# Designing a minibinder against a Paraburkholderia BON domain-containing protein

The target, a BON domain-containing protein from Paraburkholderia, is represented by this sequence: MATPDIDSKAADRALRKEVVRALTRTKGLNTTRITVQAKGGIVTLEGSVPEQAEVDLASQAAQSVHGVTSVKNALAIIGLSGSQ

The starting design is a 91-residue minibinder: SVTVEEFLKYLEAFEQSKDFKDRKKIKRKLKRLAKAILEQVDLPEDMAEDMKELDEEGDDEESLALAFNQFRLFKRALEKKLEKEKKKKKS

Predicted starting complex, target first:
Amino acid sequence: MATPDIDSKAADRALRKEVVRALTRTKGLNTTRITVQAKGGIVTLEGSVPEQAEVDLASQAAQSVHGVTSVKNALAIIGLSGSQ
Amino acid sequence: SVTVEEFLKYLEAFEQSKDFKDRKKIKRKLKRLAKAILEQVDLPEDMAEDMKELDEEGDDEESLALAFNQFRLFKRALEKKLEKEKKKKKS
């Protein structure tokens, strides 16, 4: 069965936008260094957050969005606390 | 190019900014710079379309987050293009 290919970029773009909105609505999550990509229902989170708890929050928020089939969490933890 | 250097500088300034009014100003600057870059660098066509869609978004917190996500994706595409050109120019 052939899948329609014509609007797949538009669908990816719409999903990406919804995920960004979901992350922004999530209290305790700093989204300024998070980059969201979406392709074919797979959402990739890249960049950094200050704490492990925010890694988990970002995955949960992304998974809650309609149309997301899986989340690839590639976030690094780069804290705002200085190194010693 | 000076325009690419300014784009990267302002994107970093956004990541360091805590003030909502500053972020709105930075979004406007980045949008102008990205449009100028699109006239000079041959990037995928969907980058130009995504930048056009930013004109229809507001300046609220969610709209700013959408815009800066797009600017980060734009930066990645730009860096890949420039790295390819650097390899081709090496002699």

The target site combines a basic helical face (Lys9, Arg13, Arg16, Lys17, Arg21 and Arg25, with Val20 and Thr24 among them), a loop from Thr31 to Arg33, and strand residues Ile34 to Gln37 and Glu46. The binder meets it mainly with helices 3 and 4.

All structures and outcomes here are model predictions, not experimental results. Each candidate adds mutations to the current lead, initially the starting design, and is compared with it. Mutations always refer to the binder.

## The basic face and its neighbours

What is the expected binding outcome of p.Glu53Asp with p.Glu57Asp? Probably unchanged binding. In helix 3, Asp53 keeps a salt bridge to target Lys17 but only packs against Arg13, while Asp57, in the following loop, gains a bridge to Lys17. Both remain acidic, which suits this positive surface.

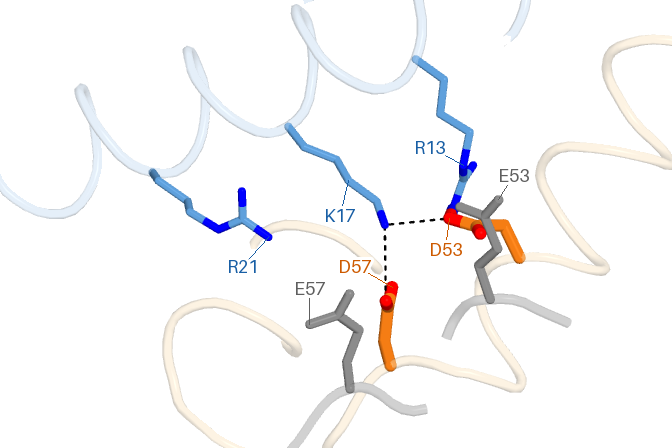
Mutations p.Glu53Asp and p.Glu57Asp beside target Arg13, Lys17 and Arg21, with old side chains gray, new ones orange and target residues blue. Each close-up shows one of several predicted models, with close polar atoms joined by dashes; the text counts only contacts that most of the models share.

In which direction do p.Asp46Glu and p.Asn69Val shift predicted affinity? Downward. Glu46 in binder helix 3 reaches target Lys9, but in helix 4, Val69 loses the hydrogen bond Asn69 makes to the backbone of target Val36. Valine still packs against target Val20, yet its side chain cannot hydrogen-bond, a plausible cost.

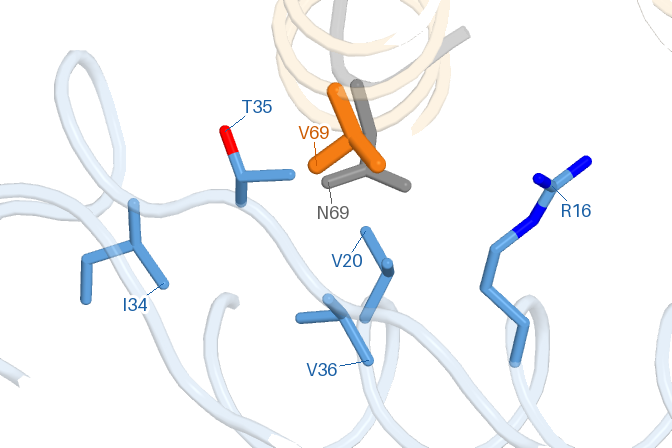
Mutation p.Asn69Val near target Arg16, Val20 and Val36.

Do p.Glu15His and p.Glu53Tyr improve recognition of the target? No; predicted recognition is about the same. His15 in helix 1 settles against target Arg33, while Tyr53 trades salt bridges with target Arg13 and Lys17 for packing on Arg13. The new packing may offset the lost attraction.

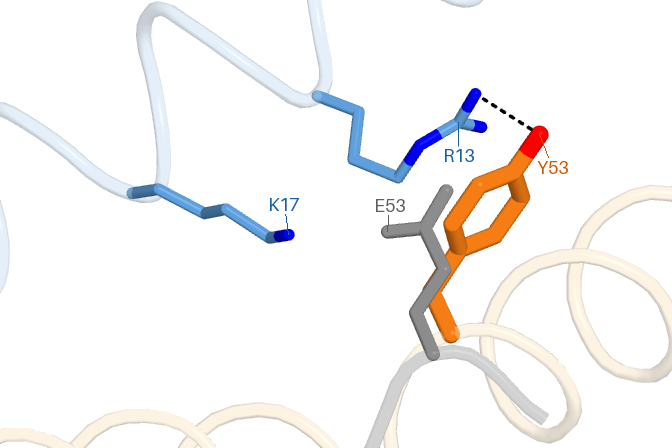
Mutation p.Glu53Tyr near target Arg13 and Lys17.

## Helix 4 and the surrounding acids

What binding outcome is expected of p.Glu15Tyr with p.Ala65Leu? Probably diminished binding. Tyr15 rests on target Arg33, and Leu65 in helix 4 touches target Thr24 as alanine does. However, binder Glu62 stops packing against target Thr24 and Arg25. The bulkier leucine may crowd this corner, though tyrosine could also be responsible.

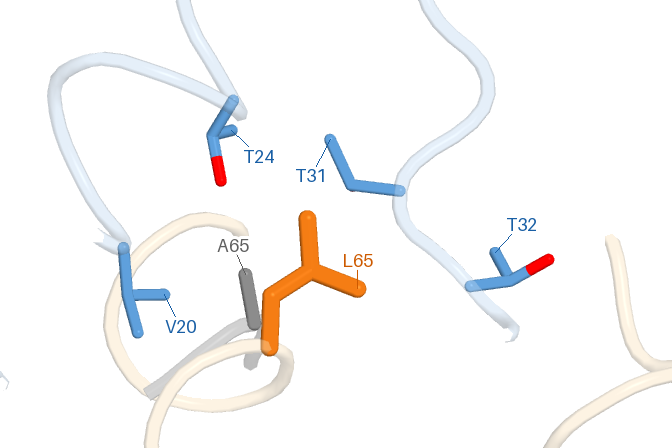
Mutation p.Ala65Leu near target Val20, Thr24 and Thr32.

Which way do p.Gln70His and p.Leu73Phe move affinity? It likely drops. Both lie in helix 4. His70 gives up glutamine's hydrogen bond to target Arg16, and Phe73 keeps leucine's contacts with target Arg16 and Gln37 but loses Thr35. A flat ring may fit less well between the target's helix and strand.

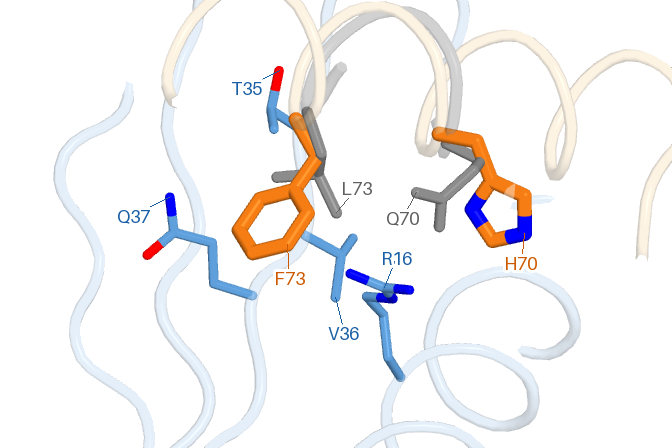
Mutations p.Gln70His and p.Leu73Phe near target Arg16, Thr35 and Gln37.

Do p.Asp50Tyr and p.Arg72Met confer better recognition? No, predicted recognition worsens greatly. Asp50 in helix 3 forms salt bridges with target Arg13 and Arg16, whereas tyrosine merely packs on Arg16. In helix 4, Met72 still touches target Thr35 but lacks arginine's hydrogen bond to it. Both mutations remove polar interactions, and their costs cannot be separated.

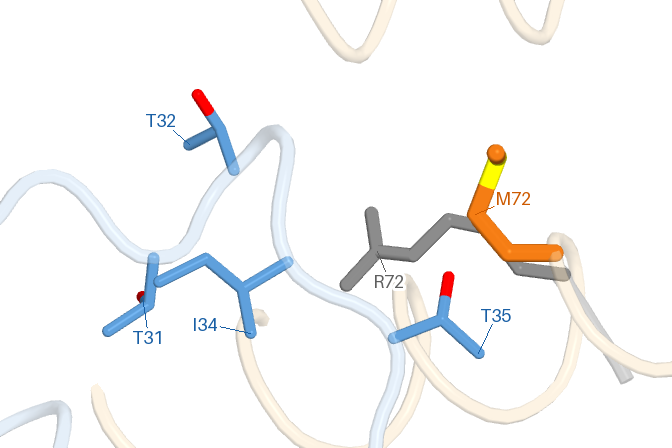
Mutation p.Arg72Met near target Thr32, Ile34 and Thr35.

What is the expected outcome of p.Arg23Ser with p.Asp46Glu? Binding probably stays the same. Arg23 in helix 2 only grazes target Thr32, as binder Asp46 does target Lys9 and Arg13, and neither replacement holds a lasting contact. Since p.Asp46Glu is tolerated here, p.Asn69Val becomes the likelier cause of the earlier decline.

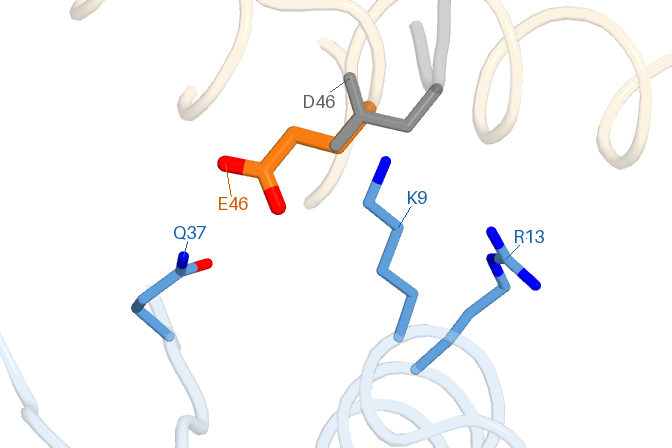
Mutation p.Asp46Glu near target Lys9, Arg13 and Gln37.

In which direction do p.Glu62Asp and p.Arg72Gln shift affinity? Downward, according to the prediction. Asp62 in helix 4 keeps the salt bridge to target Arg25 and adds one to Arg21, but loses packing on Thr24 and Arg25. Gln72 touches target Thr35 without arginine's hydrogen bond. Added salt bridges do not guarantee a better candidate.

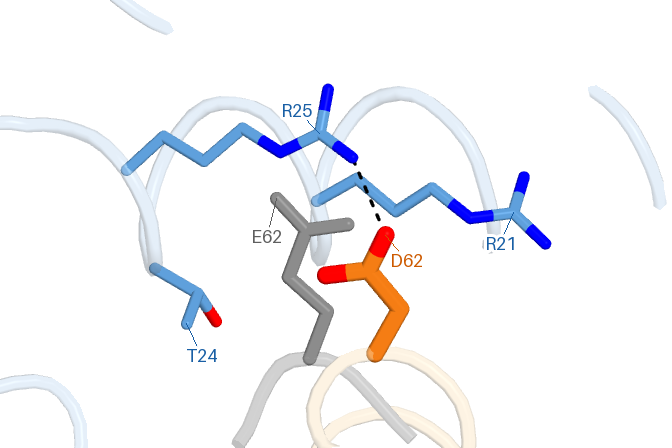
Mutation p.Glu62Asp near target Arg21, Thr24 and Arg25.

Do p.Glu53Arg and p.Leu73Phe improve recognition? No, it is predicted to become far worse. Arg53 replaces an attractive acid with a positive charge close to target Arg13, and Phe73 retains only target Gln37 among leucine's partners. Repulsion probably deepens the loss, but phenylalanine, present in another declining candidate, may share the cost.

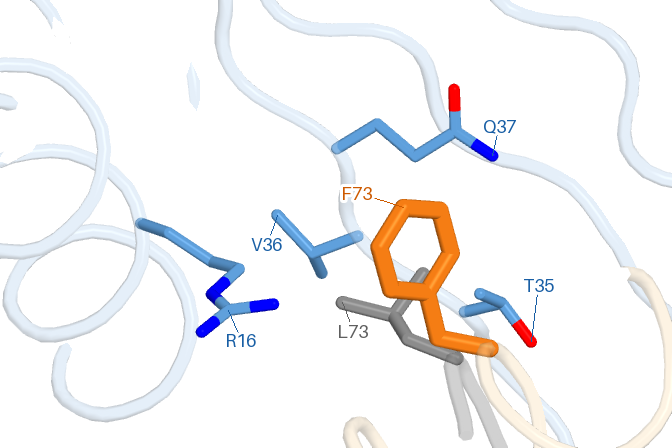
Mutation p.Leu73Phe near target Arg16, Thr35 and Gln37.

What should we expect from p.Leu66Phe with p.Arg72Asn? Probably unchanged binding. Phe66 in helix 4 keeps leucine's packing on target Lys17 and Val20 but loses Arg21, and Asn72 hardly reaches target Thr35. Binder Glu57 and Glu62 gain salt bridges, to target Lys17 and Arg21 respectively. Losing arginine's hydrogen bond is evidently tolerable in some combinations.

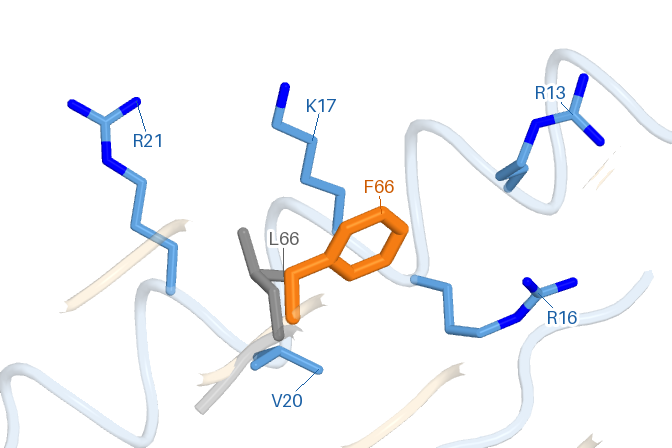
Mutation p.Leu66Phe near target Lys17, Val20 and Arg21.

## From the target's strand to its helix

Which way do p.Phe14Leu and p.Arg72Pro move predicted affinity? Sharply downward, and the model can no longer place the binder with confidence. Proline lacks the backbone hydrogen that a helix needs, so it may distort helix 4 where Arg72 meets target Thr35. Phe14 in helix 1 has no regular target partner, but replacing it could disturb the binder's fold.

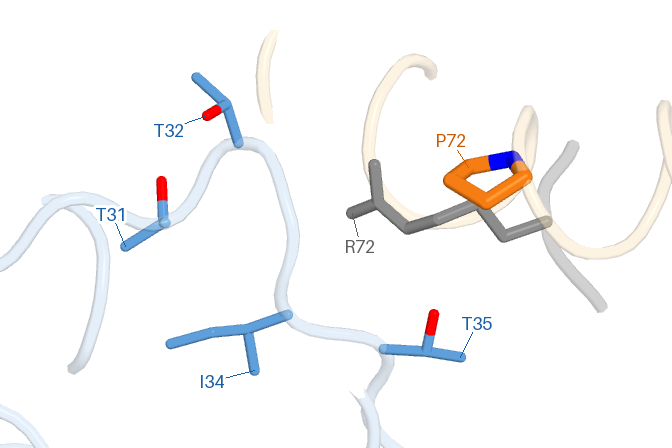
Mutation p.Arg72Pro near target Thr32, Ile34 and Thr35.

Do p.Glu53Asp and p.Arg72Lys confer improved recognition? Yes, predicted recognition improves, and this candidate becomes the current lead, carrying both mutations forward. Lys72 still packs on target Thr35, but exchanges arginine's hydrogen bond there for bonds to the backbone of Thr32 and Ile34. Its amino group suits exposed carbonyl oxygens. Asp53 packs on target Arg13 and bridges to Lys17, as it does in the earlier neutral pairing, which points toward lysine without isolating its effect.

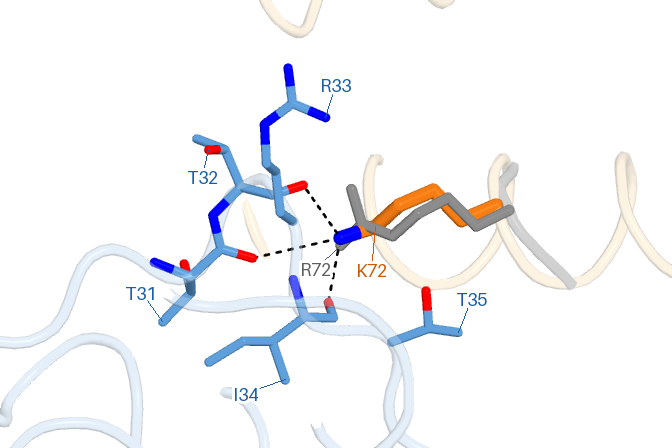
Mutation p.Arg72Lys beside the target segment from Thr31 to Thr35.

What is the expected binding outcome of p.Glu57His with p.Glu62Asp? Probably little change. His57 replaces salt bridges to target Lys17 and Arg21 with a hydrogen bond and packing on Lys17. Asp62 loses packing on target Arg25 but preserves the salt bridge. The shorter acid is tolerated here, casting suspicion on its earlier partner, p.Arg72Gln.

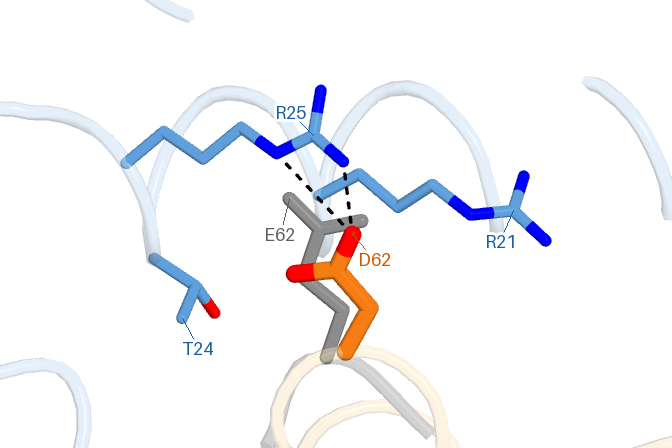
Mutation p.Glu62Asp near target Arg21, Thr24 and Arg25.

In which direction do p.Gln70Ala and p.Lys90Asn shift affinity? Neither; it likely stays level. Alanine abandons the hydrogen bond to target Arg16, while position 90, in the binder's tail, is out of contact before and after. That bond seems dispensable, so the earlier decline with His70 more likely reflects Phe73 or histidine's own fit.

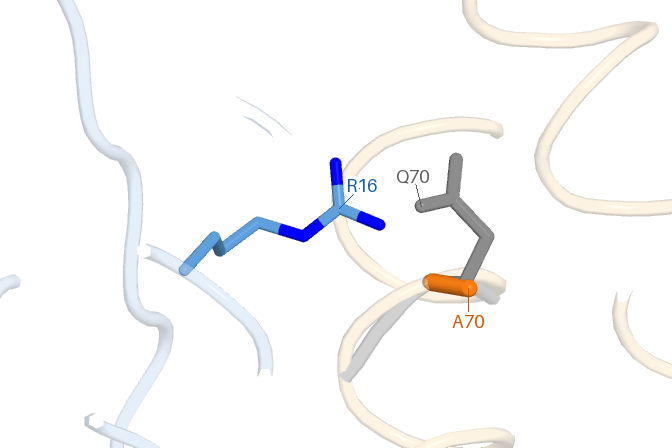
Mutation p.Gln70Ala near target Arg16.

## Helix 4 and the rest of the binder

Do p.Leu66Val and p.Arg76Met improve recognition? Yes, in the prediction they do, and both pass into the current lead. The smaller Val66 preserves packing on target Lys17, Val20 and Arg21. Met76, further along helix 4, gives up a salt bridge to target Glu46 and only brushes the strands. Meanwhile, binder Asp46 bridges to target Lys9 and Asp53 packs on Lys17. A closer fit or less positive charge near a basic target might help, but the contacts do not single out either mutation.

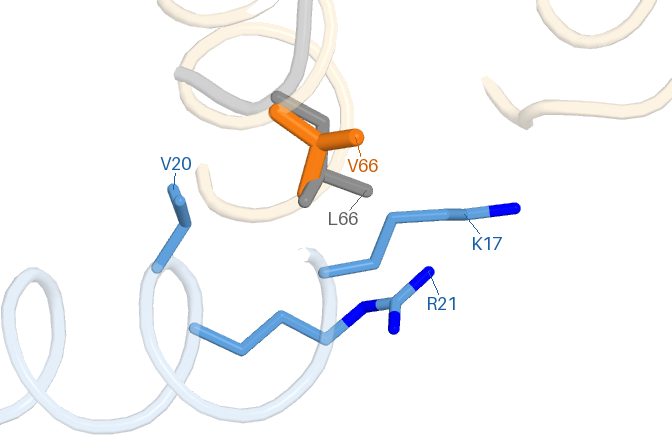
Mutation p.Leu66Val near target Lys17, Val20 and Arg21.

What binding outcome is expected of p.Glu57Tyr with p.Lys72Gln? Probably weaker binding. Tyr57 swaps salt bridges with target Lys17 and Arg21 for a hydrogen bond and packing on Lys17, much as the tolerated histidine does. Gln72 loses lysine's bonds to the backbone of target Thr32 and Ile34, making it the likelier cause, although binder Asp46 and Glu49 also lose salt bridges.

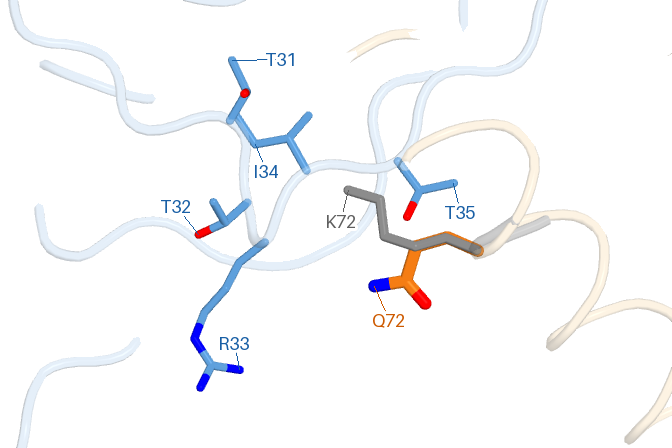
Mutation p.Lys72Gln near target Thr32, Ile34 and Thr35.

Which way do p.Lys25Arg and p.Glu56Gly move affinity? Neither way, by the model's estimate. Binder positions 25 in helix 2 and 56 in helix 3 make no persistent target contact with either old or new residues, so there is little at the interface for them to alter.

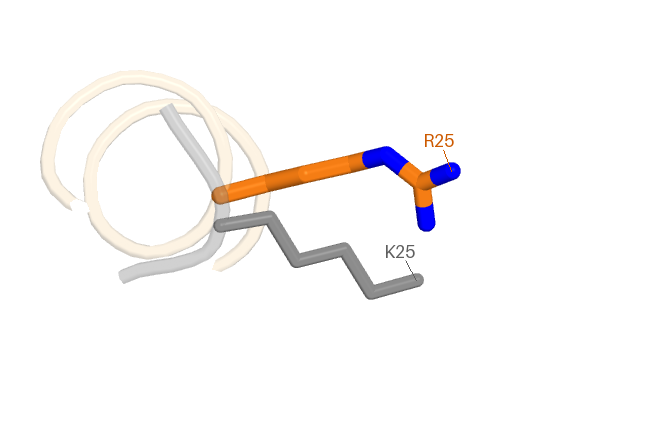
Mutation p.Lys25Arg, with no target residue close enough to be drawn.

Do p.Lys52Ala and p.Phe68Leu confer improved recognition? No; predicted recognition is essentially unaffected. Position 52 in helix 3 stays clear of the target. In helix 4, Phe68 packs on target Thr32, which leucine scarcely reaches, suggesting that this contact contributes little.

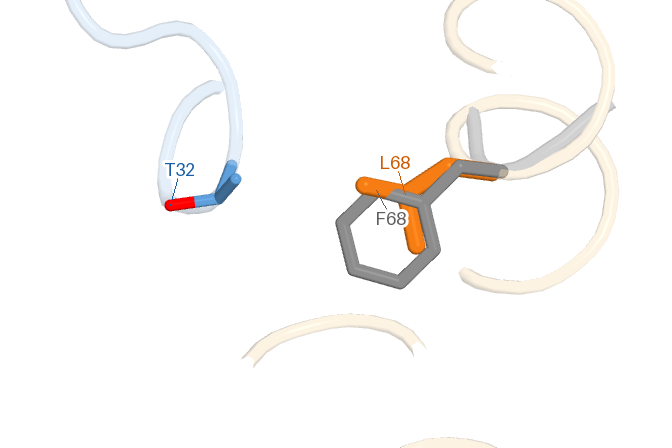
Mutation p.Phe68Leu near target Thr32.

## What this target wants from a binder

The best design overall carries p.Glu53Asp, p.Leu66Val, p.Arg72Lys and p.Arg76Met. It is predicted to bind far better than the starting design, with a confidently modelled interface.

Its sequence is: SVTVEEFLKYLEAFEQSKDFKDRKKIKRKLKRLAKAILEQVDLPEDMAEDMKDLDEEGDDEESLAVAFNQFKLFKMALEKKLEKEKKKKKS

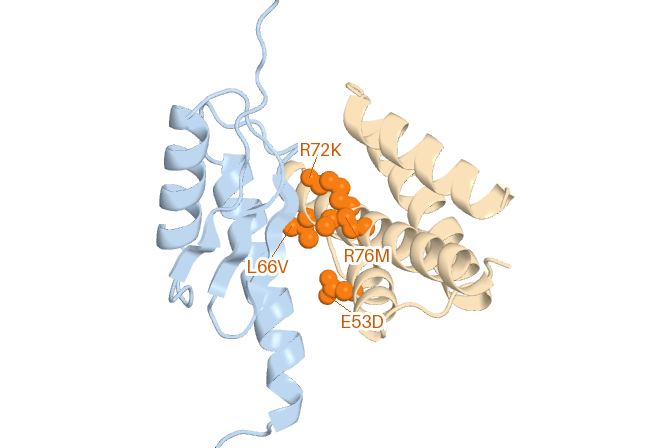
The whole final complex, with the target pale blue, the binder pale orange and side chains that differ from the start as orange spheres.

The predictions favor acids facing the target's basic helix. Binder Asp46 pairs with target Lys9, Glu49 with Arg13, Asp50 with Arg13 and Arg16, Asp53 with Lys17, Glu57 with Lys17 and Arg21, and Glu62 with Arg25. Some neutral replacements are tolerated at binder positions 53 and 57, but candidates that remove the charge at 50 or reverse it at 53 fare far worse.

Along helix 4, they favor compact nonpolar side chains: Ala65 against target Thr24, Val66 against Lys17, Val20 and Arg21, and Leu73 against Arg16, Thr35 and Gln37. They also favor hydrogen-bond donors that reach the target's backbone, with Asn69 binding Val36 and Lys72 binding Thr32 and Ile34. The contacts of binder Phe68, Gln70 and Arg76 appear expendable.

The predictions argue against leucine at binder position 65, valine at 69, phenylalanine at 73, and glutamine, methionine or proline at 72. Because every mutation is tested with a partner, these preferences remain inferences about individual positions.